Mutating a minibinder against an Idiomarina calcium-binding protein

The starting design was a 73-residue minibinder of four helices, modelled against a calcium-binding protein from Idiomarina. All structures and binding outcomes here came from computation, not experiment.

Target sequence: MRHFLALLLCVPLMVFAETKENPLSDIAPYFEQGRINTLLDYVSNPQNEAQIYTMLGRSDKVYEFLTKYTEYSYCKLDSSAKKVPATPLVKKHIADHQVVMVNENHFNVASRALVAKWLPWFKEQGFTHVGFEAFGPGEKAAREFYFQESMMSNLIQKAEALGFKVFGYEAEKSTPDDMDFAEGFAFRDKQQAENIIEQITQADDNARFLIFAGWAHIAEAPLKYPGGKYRTMSDFLKNDHGINPLTIDTTACPYSGDENNPLASYAYKQDGDIINVGSVQNVDIQIRVPKAPPTNIGYFRKALGDAYIPNEADWPESKPVILQAYNTETGYVADRVMSDAGEQLPLYLPSGNYRVTLHSLNGDLIWDDRVELD

Starting binder: MLEEHKKEVKKAIDNVIKELKKKGMSEKVEEVRELVMLYIMSQSEHAVDEFVDLGLGKEVSKESDKVIKKFYM

Structure prediction before any mutation:
Amino acid sequence: MRHFLALLLCVPLMVFAETKENPLSDIAPYFEQGRINTLLDYVSNPQNEAQIYTMLGRSDKVYEFLTKYTEYSYCKLDSSAKKVPATPLVKKHIADHQVVMVNENHFNVASRALVAKWLPWFKEQGFTHVGFEAFGPGEKAAREFYFQESMMSNLIQKAEALGFKVFGYEAEKSTPDDMDFAEGFAFRDKQQAENIIEQITQADDNARFLIFAGWAHIAEAPLKYPGGKYRTMSDFLKNDHGINPLTIDTTACPYSGDENNPLASYAYKQDGDIINVGSVQNVDIQIRVPKAPPTNIGYFRKALGDAYIPNEADWPESKPVILQAYNTETGYVADRVMSDAGEQLPLYLPSGNYRVTLHSLNGDLIWDDRVELD
Amino acid sequence: MLEEHKKEVKKAIDNVIKELKKKGMSEKVEEVRELVMLYIMSQSEHAVDEFVDLGLGKEVSKESDKVIKKFYM
């Protein structure tokens, strides 16, 4: 799905503020307070429903949406296509580019986990900056929509811990209501490109940039939609500003993950050439990433650290609950998982200091403690 | 709120199907219904060439923009 991230458009200053703002424009307090049912009551579209369950660590509840809307007939490949491991291929190709862009399907956190795994060797190869569409310049990422999800939150924290300069490049100005689809997309994406150019201009001449974005934003030339064509962030960067990025599409055709190699990812070659195996056109490399099996709720989150369950807490037998840990120094969520009635699902946490809470989905506090993990 | 989304999606699909029938392609109704649903829910480029080939690109754009502006913007 092509997202206007219009939902991530800065909360506008409301001249005629309605008495009730949409809680989805500022969801962090609702997670912090355990008010999950309030968020779910305001959900008005299936994408935001899937996003909330993704943030709740419930990939099993997103599985039908993910498979139905991101797996297509073109995902079947010609028998002559040869699978190759994606990571060595990507590692080879990044050497020649100042800017590398990786996109994601926002409903599949595999891309977040994969990029987090790649960060150490991006650092070894001299990459200095990591940019996120998910927040704007000068904004604090920990509160923002996509950073309520554990793998995205850990991606940005890992980038910071490895010494990358981390920045947000999302458009600062909201798209005017009177623009059509193509105008609105360009209005937003031109700002994203200019924000990235500003970072490049301020950096040392040898600075190198890893850019993380959703879906279509990384395409290096205009894309088609039913009404015509529209310009993208990467198109502006390349064709208006002369920066030729390496673009890596990870959005389409996820395959069922293998627990023995949960982040194994593949490109495809035919007659010696890397072939298009994804939905986003005008990109350099298309790879297929795994999806979590619906029977393994913690599939990607297990990589975050050791399992943690507060056994001393009074877990209700008959009610769903939300378990979450926040890093006490940074305010980032470390991990989050919802348990249905009769489940007690763990967090996965690295060493550190956390505030761990257990709430009902209506916000009733059940357990709250500071936890130090070795 | 999901009920309103479902209703508006159905309305958008029905309007595209009406145009498809005007073009004499009633045998493609279920295929186009699935494609419009896919496009609205995922905004995938997969469906775009098919809409253009059927002469429906303008109508799909018109109907999908209404849903997108209302629920996603």
């Amino acid at each position: 799905m092509r997202h206007f991230l219009a939902l991530l458009l800065c909360v506008p200053l409301m001249v005629f503020a309605e008495t009730k703002e949409n809680p989805l424009s500022d969801i962090a307090p609702y997670f912090e307070q355990g008010r999950i049912n309030t968020l779910l009551d305001y959900v008005s579209n299936p994408q935001n429903e899937a996003q909330i369950y993704t943030m709740l660590g419930r990939s099993d509840k997103v599985y039908e949406f993910l498979t139905k809307y991101t797996e297509y007939s073109y995902c079947k490949l010609d028998s002559s296509a040869k699978k190759v491991p994606a990571t060595p291929l990507v590692k080879k190709h990044i050497a020649d580019h100042q800017v590398v862009m990786v996109n994601e399907n926002h409903f599949n956190v595999a891309s977040r986990a994969l990029v987090a795994k790649w960060l150490p060797w991006f650092k070894e190869q001299g990459f200095t900056h990591v940019g996120f569409e998910a927040f704007g310049p000068g904004e604090k990422a920990a509160r923002e929509f996509y950073f309520q999800e554990s793998m995205m939150s850990n991606l940005i924290q890992k980038a910071e811990a490895l010494g990358f300069k981390v920045f947000g490049y999302e458009a600062e100005k909201s798209t005017p209501d009177d623009m059509d689809f193509a105008e609105g997309f360009a209005f937003r994406d031109k700002q994203q490109a200019e924000n990235i150019i500003e970072q490049i201009t301020q950096a040392d001449d040898n600075a190198r940039f890893l850019i993380f974005a959703g879906w279509a934003h990384i395409a290096e030339a205009p894309l088609k939609y039913p009404g015509g064509k529209y310009r993208t962030m990467s198109d502006f960067l390349k064709n208006d500003h002369g920066i030729n990025p390496l673009t890596i599409d990870t959005t389409a055709c996820p395959y069922s993950g293998d627990e023995n190699n949960p982040l194994a990812s593949y490109a495809y070659k035919q007659d010696g050439d890397i072939i298009n195996v994804g939905s986003v056109q005008n990109v350099d490399i298309q790879i297929r990433v795994p999806k979590a099996p619906p029977t393994n709720i913690g599939y990607f989150r297990k990589a975050l650290g050791d399992a943690y369950i507060p056994n001393e807490a009074d877990w209700p037998e008959s009610k769903p609950v939300i378990l979450q840990a926040y890093n006490t120094e940074t305010g980032y969520v470390a991990d989050r998982v919802m348990s249905d009635a009769g489940e007690q699902l763990p967090l996965y946490l690295p060493s550190g200091n956390y505030r761990v809470t257990l709430h009902s989905l209506n916000g009733d506090l059940i357990w709250d403690d500071r936890v130090e993990l070795d | 709120m999901l009920e309103e989304h479902k209703k508006e999606v159905k309305k958008a699909i029905d309007n595209v199907i009406k145009e498809l029938k005007k073009k004499g392609m009633s045998e493609k109704v279920e295929e186009v219904r699935e494609l419009v649903m896919l496009y609205i829910m995922s905004q995938s480029e997969h469906a775009v060439d098919e809409f253009v080939d059927l002469g429906l690109g303008k109508e799909v754009s018109k109907e999908s923009d209404k849903v997108i502006k209302k629920f996603y913007m």

The binder's M1, L2 and H5 lay along target residues Y42 to P46, with its F71 and Y72 nearby. Helix 2 gathered around target Y69. Binder Y39, V48, V60 and S61 surrounded target P226, and binder D49 formed a salt bridge with target K224. Each trial mutated the current lead, meaning the best binder so far.

Trial 1 combined S42L and E45D. In helix 2, S42 had rested on target Y69, while E45 in helix 3 had only grazed the target around Y230 and S279. With both in place, predicted engagement was far worse. No reliable pose emerged, so contacts could not explain the loss or assign it to either mutation.

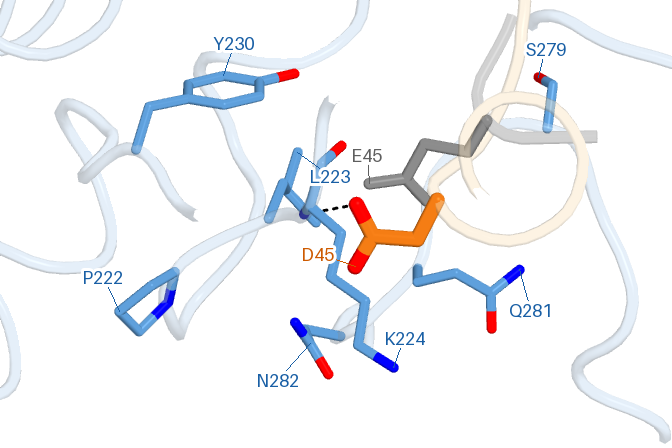
E45D near target K224, Y230 and S279, with the old side chain gray, the new one orange and target residues blue. Dashes in these pictures mark polar contacts in a single prediction; the text goes by what most predictions agree on, which may be fewer bonds.

Trial 2 made I68F in helix 4, where isoleucine had no consistent contact with the target. In a word, the prediction was better. The phenylalanine lay against target L8 and P12, and binder Y72 gained a hydrogen bond to target Q47. The larger ring probably reached nonpolar surface that isoleucine had missed. I68F was carried forward.

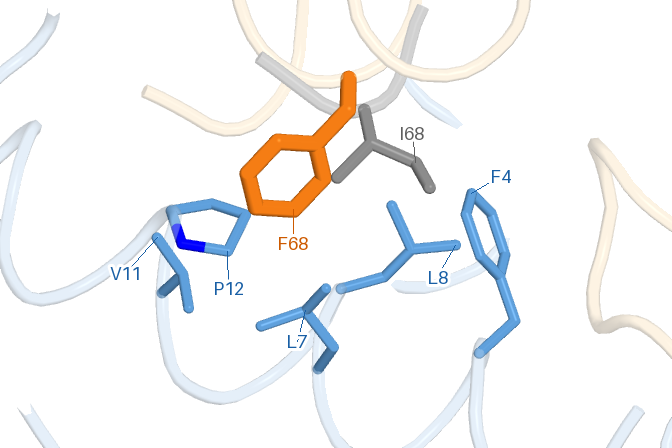
I68F beside target L8, V11 and P12.

Trial 3 made L38Q in helix 2, replacing a leucine that had touched target Y69 and Y72. This binder was predicted to roughly match the current lead, which stayed. The polar glutamine found no lasting partner, suggesting that the leucine's contacts had contributed little.

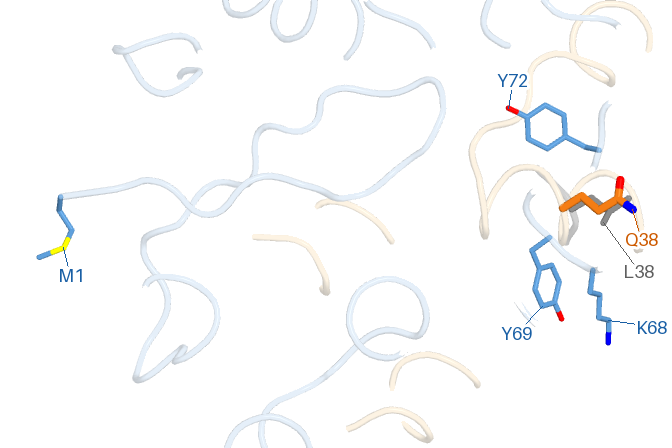
L38Q beside target K68, Y69 and Y72.

Trial 4 paired V60A and F68D in helix 4. V60 had sat against target P226, and F68 against target L8 and P12. The pair was worth a look because it severely impaired predicted binding. The binder could not be placed with confidence. Shrinking one hydrophobic contact and putting a charge into another could both have been costly, but their effects were not separated.

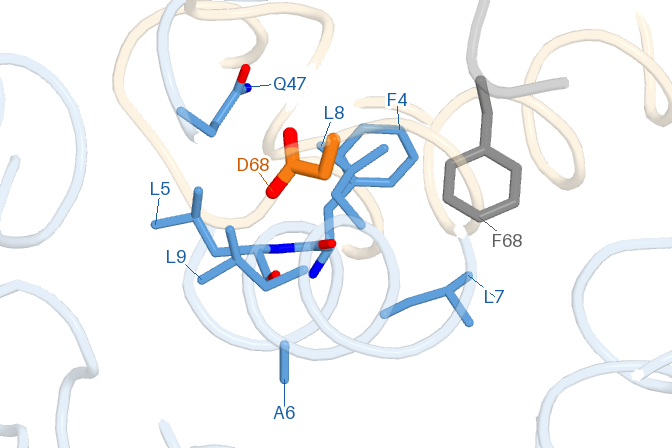
F68D laid onto the earlier design's pose, near target F4, L8 and Q47.

Trial 5 made K69L in helix 4, where lysine had hydrogen-bonded to the backbone of target D177 and M179. With K69L in place, the target was engaged less well in the model. Leucine made no persistent contact, although binder S42 gained a hydrogen bond to target Y72. The likely cost was losing the lysine's amino group, a hydrogen-bond donor that a hydrocarbon side chain cannot replace.

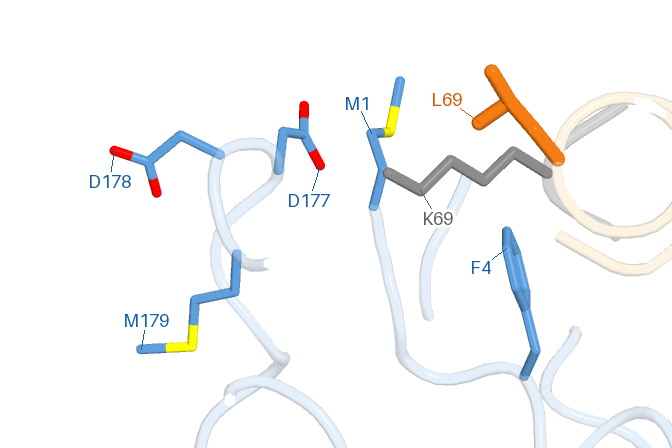
K69L beside target D177, D178 and M179.

Trial 6 made E45F, at a glutamate that leaned on target Q281 in the current lead. The computed effect was, in a word, neutral, and the mutation was not kept. The ring settled against target Y225 and Y230, so new aromatic packing apparently offered no net advantage here.

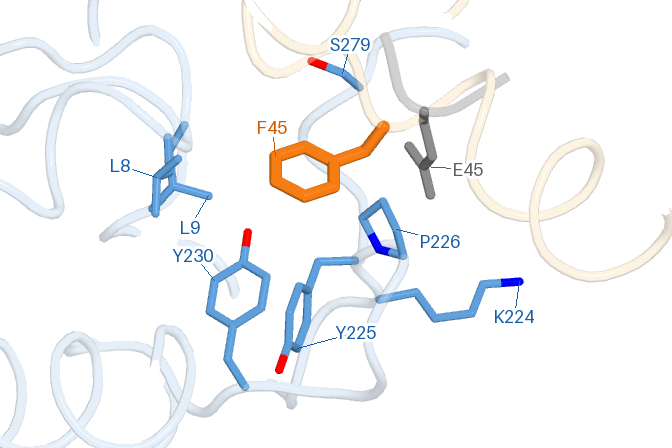
E45F beside target Y225, Y230 and S279.

Trial 7 combined H5F in helix 1 with Y39F in helix 2. H5 had touched target N45 and P46, and Y39 had touched target P226. This binder was predicted to underperform the current lead. Both new rings kept those partners, but binder H46 lost its contact with target Y74. Each mutation removed hydrogen-bonding capacity, and this trial alone could not say which mattered.

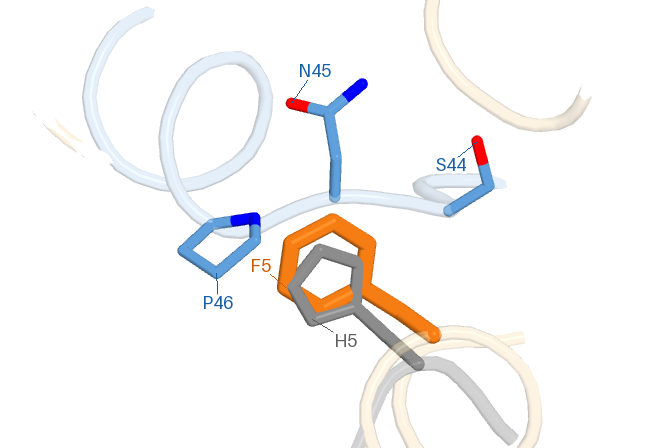
H5F beside target S44, N45 and P46.

Trial 8 made M41W in helix 2. The methionine had lain against target P46 and Y69, with its backbone hydrogen-bonded to target Q47. The mutation deserved attention because it impaired modelled binding. Tryptophan kept these contacts and added target F65, so the contacts did not explain the decline. Perhaps the rigid, bulky ring fitted less comfortably than flexible methionine.

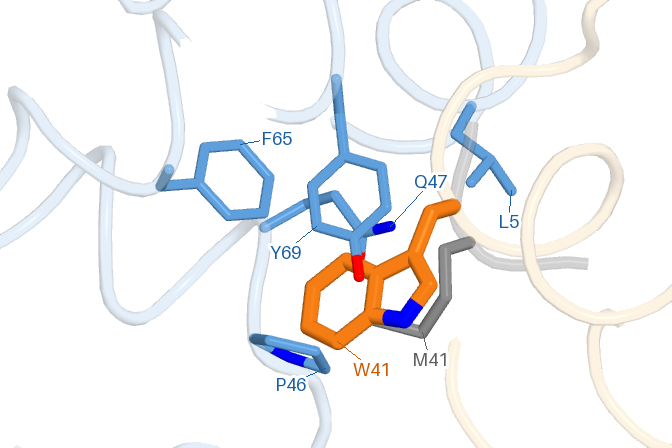
M41W among target P46, Q47, F65 and Y69.

Trial 9 made I40L in helix 2, where isoleucine had only brushed target L8 and Q47. With I40L in place, predicted engagement was about the same, and the current lead stayed. Leucine held no regular contact, as might be expected of a conservative swap at the margin of the interface.

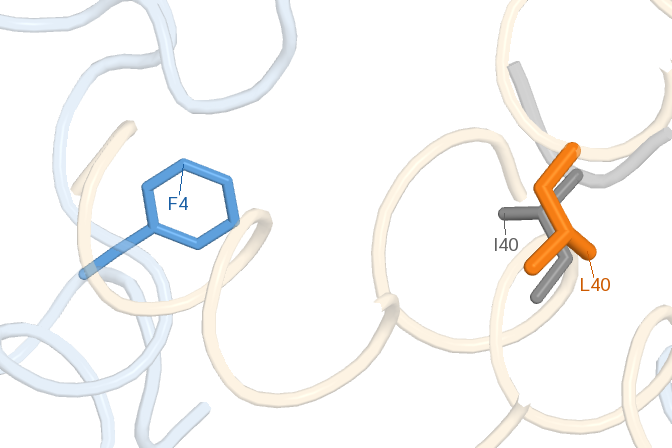
I40L near target F4.

Trial 10 made E45Q, again replacing the glutamate beside target Q281. The one-word summary of this prediction was better. Glutamine hydrogen-bonded to the backbone of target K224 and rested on target S279. Its amide can donate a hydrogen bond to a backbone carbonyl, which the side chains of glutamate, aspartate and phenylalanine cannot, and this plausibly explained the gain. E45Q joined I68F in the current lead.

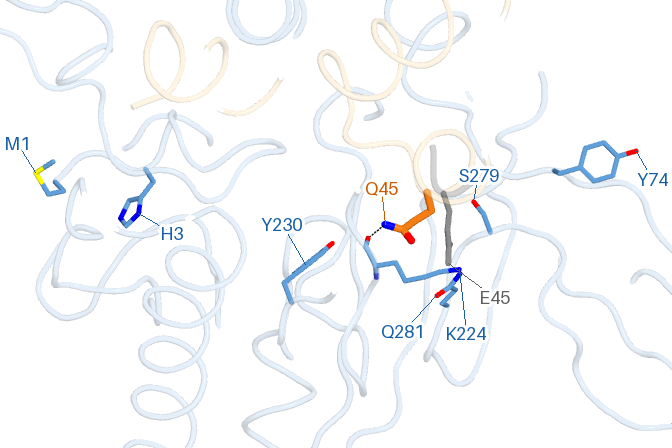
E45Q beside target K224, S279 and Q281.

Trial 11 made H5Y, at the histidine lying over target N45 and P46. This binder was expected to match the current lead, and it was not adopted. Tyrosine covered the same residues, while binder F68 picked up target F181. One flat ring seemed to serve about as well as another.

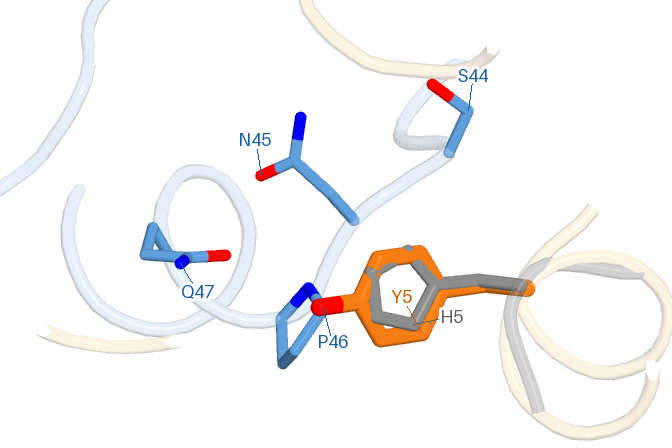
H5Y beside target S44, N45, P46 and Q47.

Trial 12 made F71W in helix 4, where the backbone of F71 had hydrogen-bonded to target N45. It was worth noting because it weakened predicted binding. Tryptophan kept that bond and touched target S44, and binder L2 gained contact with target V43. The contacts gave no clear reason for the loss, though the larger ring may have been harder to accommodate.

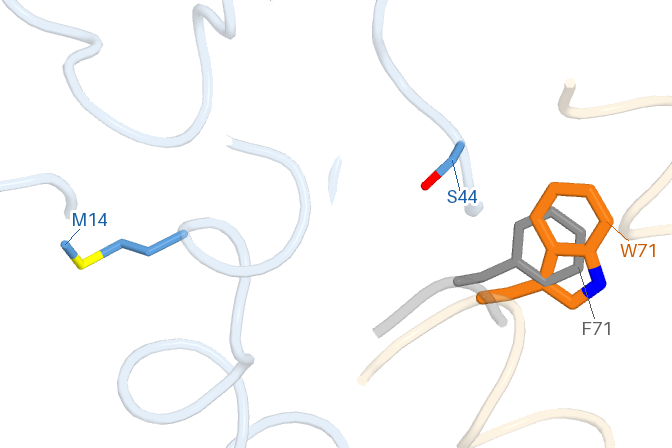
F71W near target M14 and S44.

Trial 13 made H5F alone, again at the contact with target N45 and P46. With it in place, the target was engaged about equally well in the model, and the current lead stayed. Phenylalanine kept both partners. This pointed toward Y39F, or the combination, as the problem in trial 7, although the lead had since acquired E45Q.

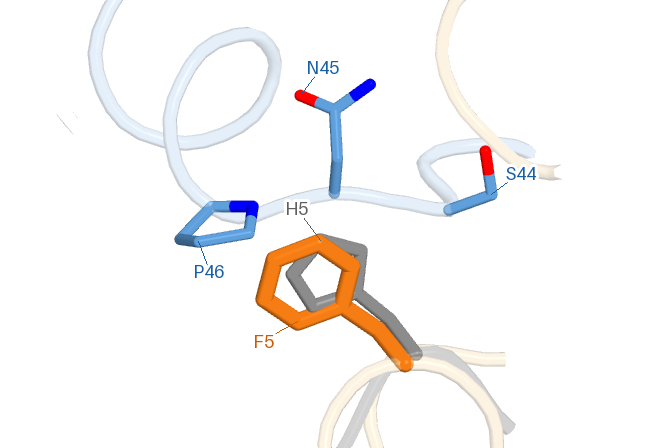
H5F next to target S44, N45 and P46.

Trial 14 combined H5W with F68I, which restored the original isoleucine. H5 had lain on target N45 and P46, while F68 had no stable contact in this lead. In a word, the prediction was neutral, and the pair was not kept. Tryptophan held the histidine's partners, I68 touched target F181, and binder L2 reached target V43. The mutations may each have done little, or may have offset one another.

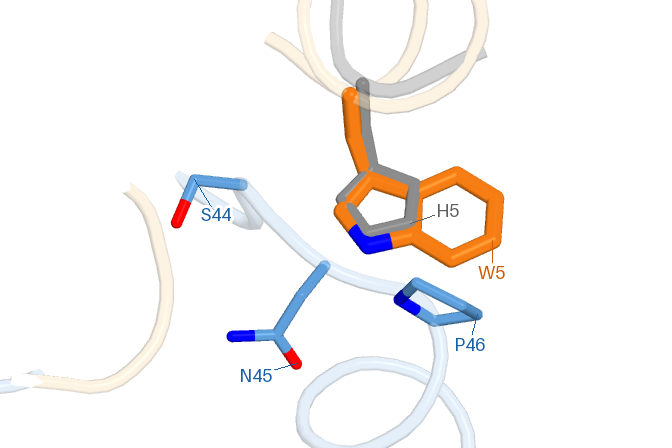
H5W beside target S44, N45 and P46.

Trial 15 combined H5W with K58P in helix 4. H5 had covered target N45 and P46, and K58 had only skimmed target P226. This binder was predicted to outbind the current lead, and both mutations were kept. W5 retained the same partners and P58 still only skimmed the target, but binder L2 gained target V43, and binder Q43 met target C10 and hydrogen-bonded to its backbone. Proline restricts the backbone and may have subtly reshaped the binder, while tryptophan offered a broader face. Neither was tested alone, so the credit belonged to the pair.

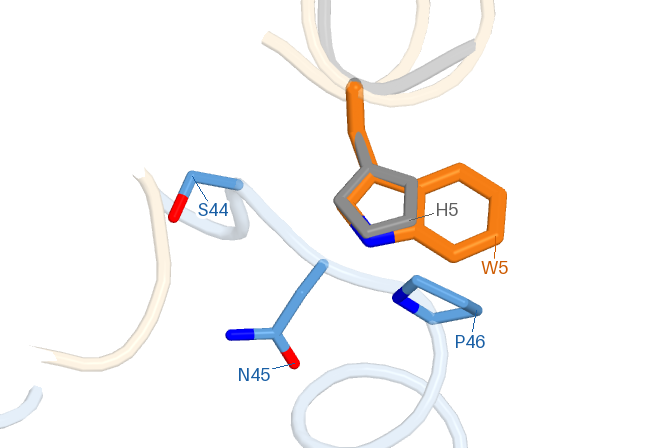
H5W next to target S44, N45 and P46.

The best design overall carried H5W, E45Q, K58P and I68F. Its predicted binding was far better than that of the start, and its interface was modelled with confidence.

Final binder: MLEEWKKEVKKAIDNVIKELKKKGMSEKVEEVRELVMLYIMSQSQHAVDEFVDLGLGPEVSKESDKVFKKFYM

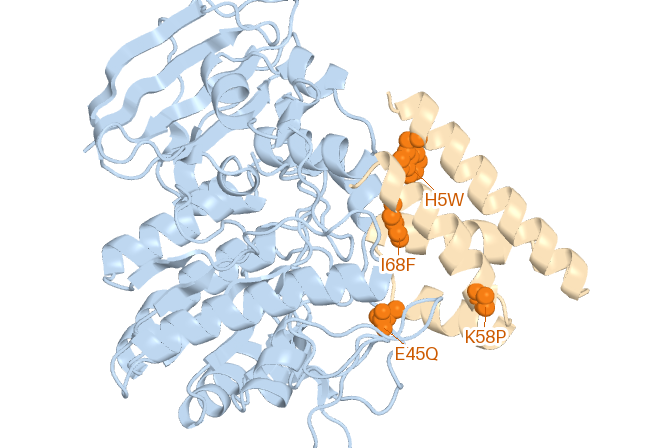
The whole final complex, with the target pale blue, the binder pale orange and side chains that differ from the start as orange spheres.

Taken together, the predictions favored nonpolar and aromatic side chains over the target's prolines and tyrosines. Binder L2, W5 and M41 covered target P46, binder M37, L38 and M41 met target Y69, and binder Y39, V48 and V60 gathered on target P226. Binder position 5 accepted several rings, and positions 38 and 40 each tolerated a substitution. Phenylalanine at 68 helped when introduced, though its partners shifted and it ended against target V11.

The predictions also favored well-placed polar groups, notably glutamine at binder position 45 for the backbone of target K224, beside the untested salt bridge from binder D49. Lysine was preferred to leucine at 69, although its hydrogen bonds were absent from the final interface, and proline at 58 was favored together with tryptophan at 5. The changes to avoid, by these predictions, were tryptophan at 41 or 71 and the pairs S42L with E45D, V60A with F68D, and H5F with Y39F.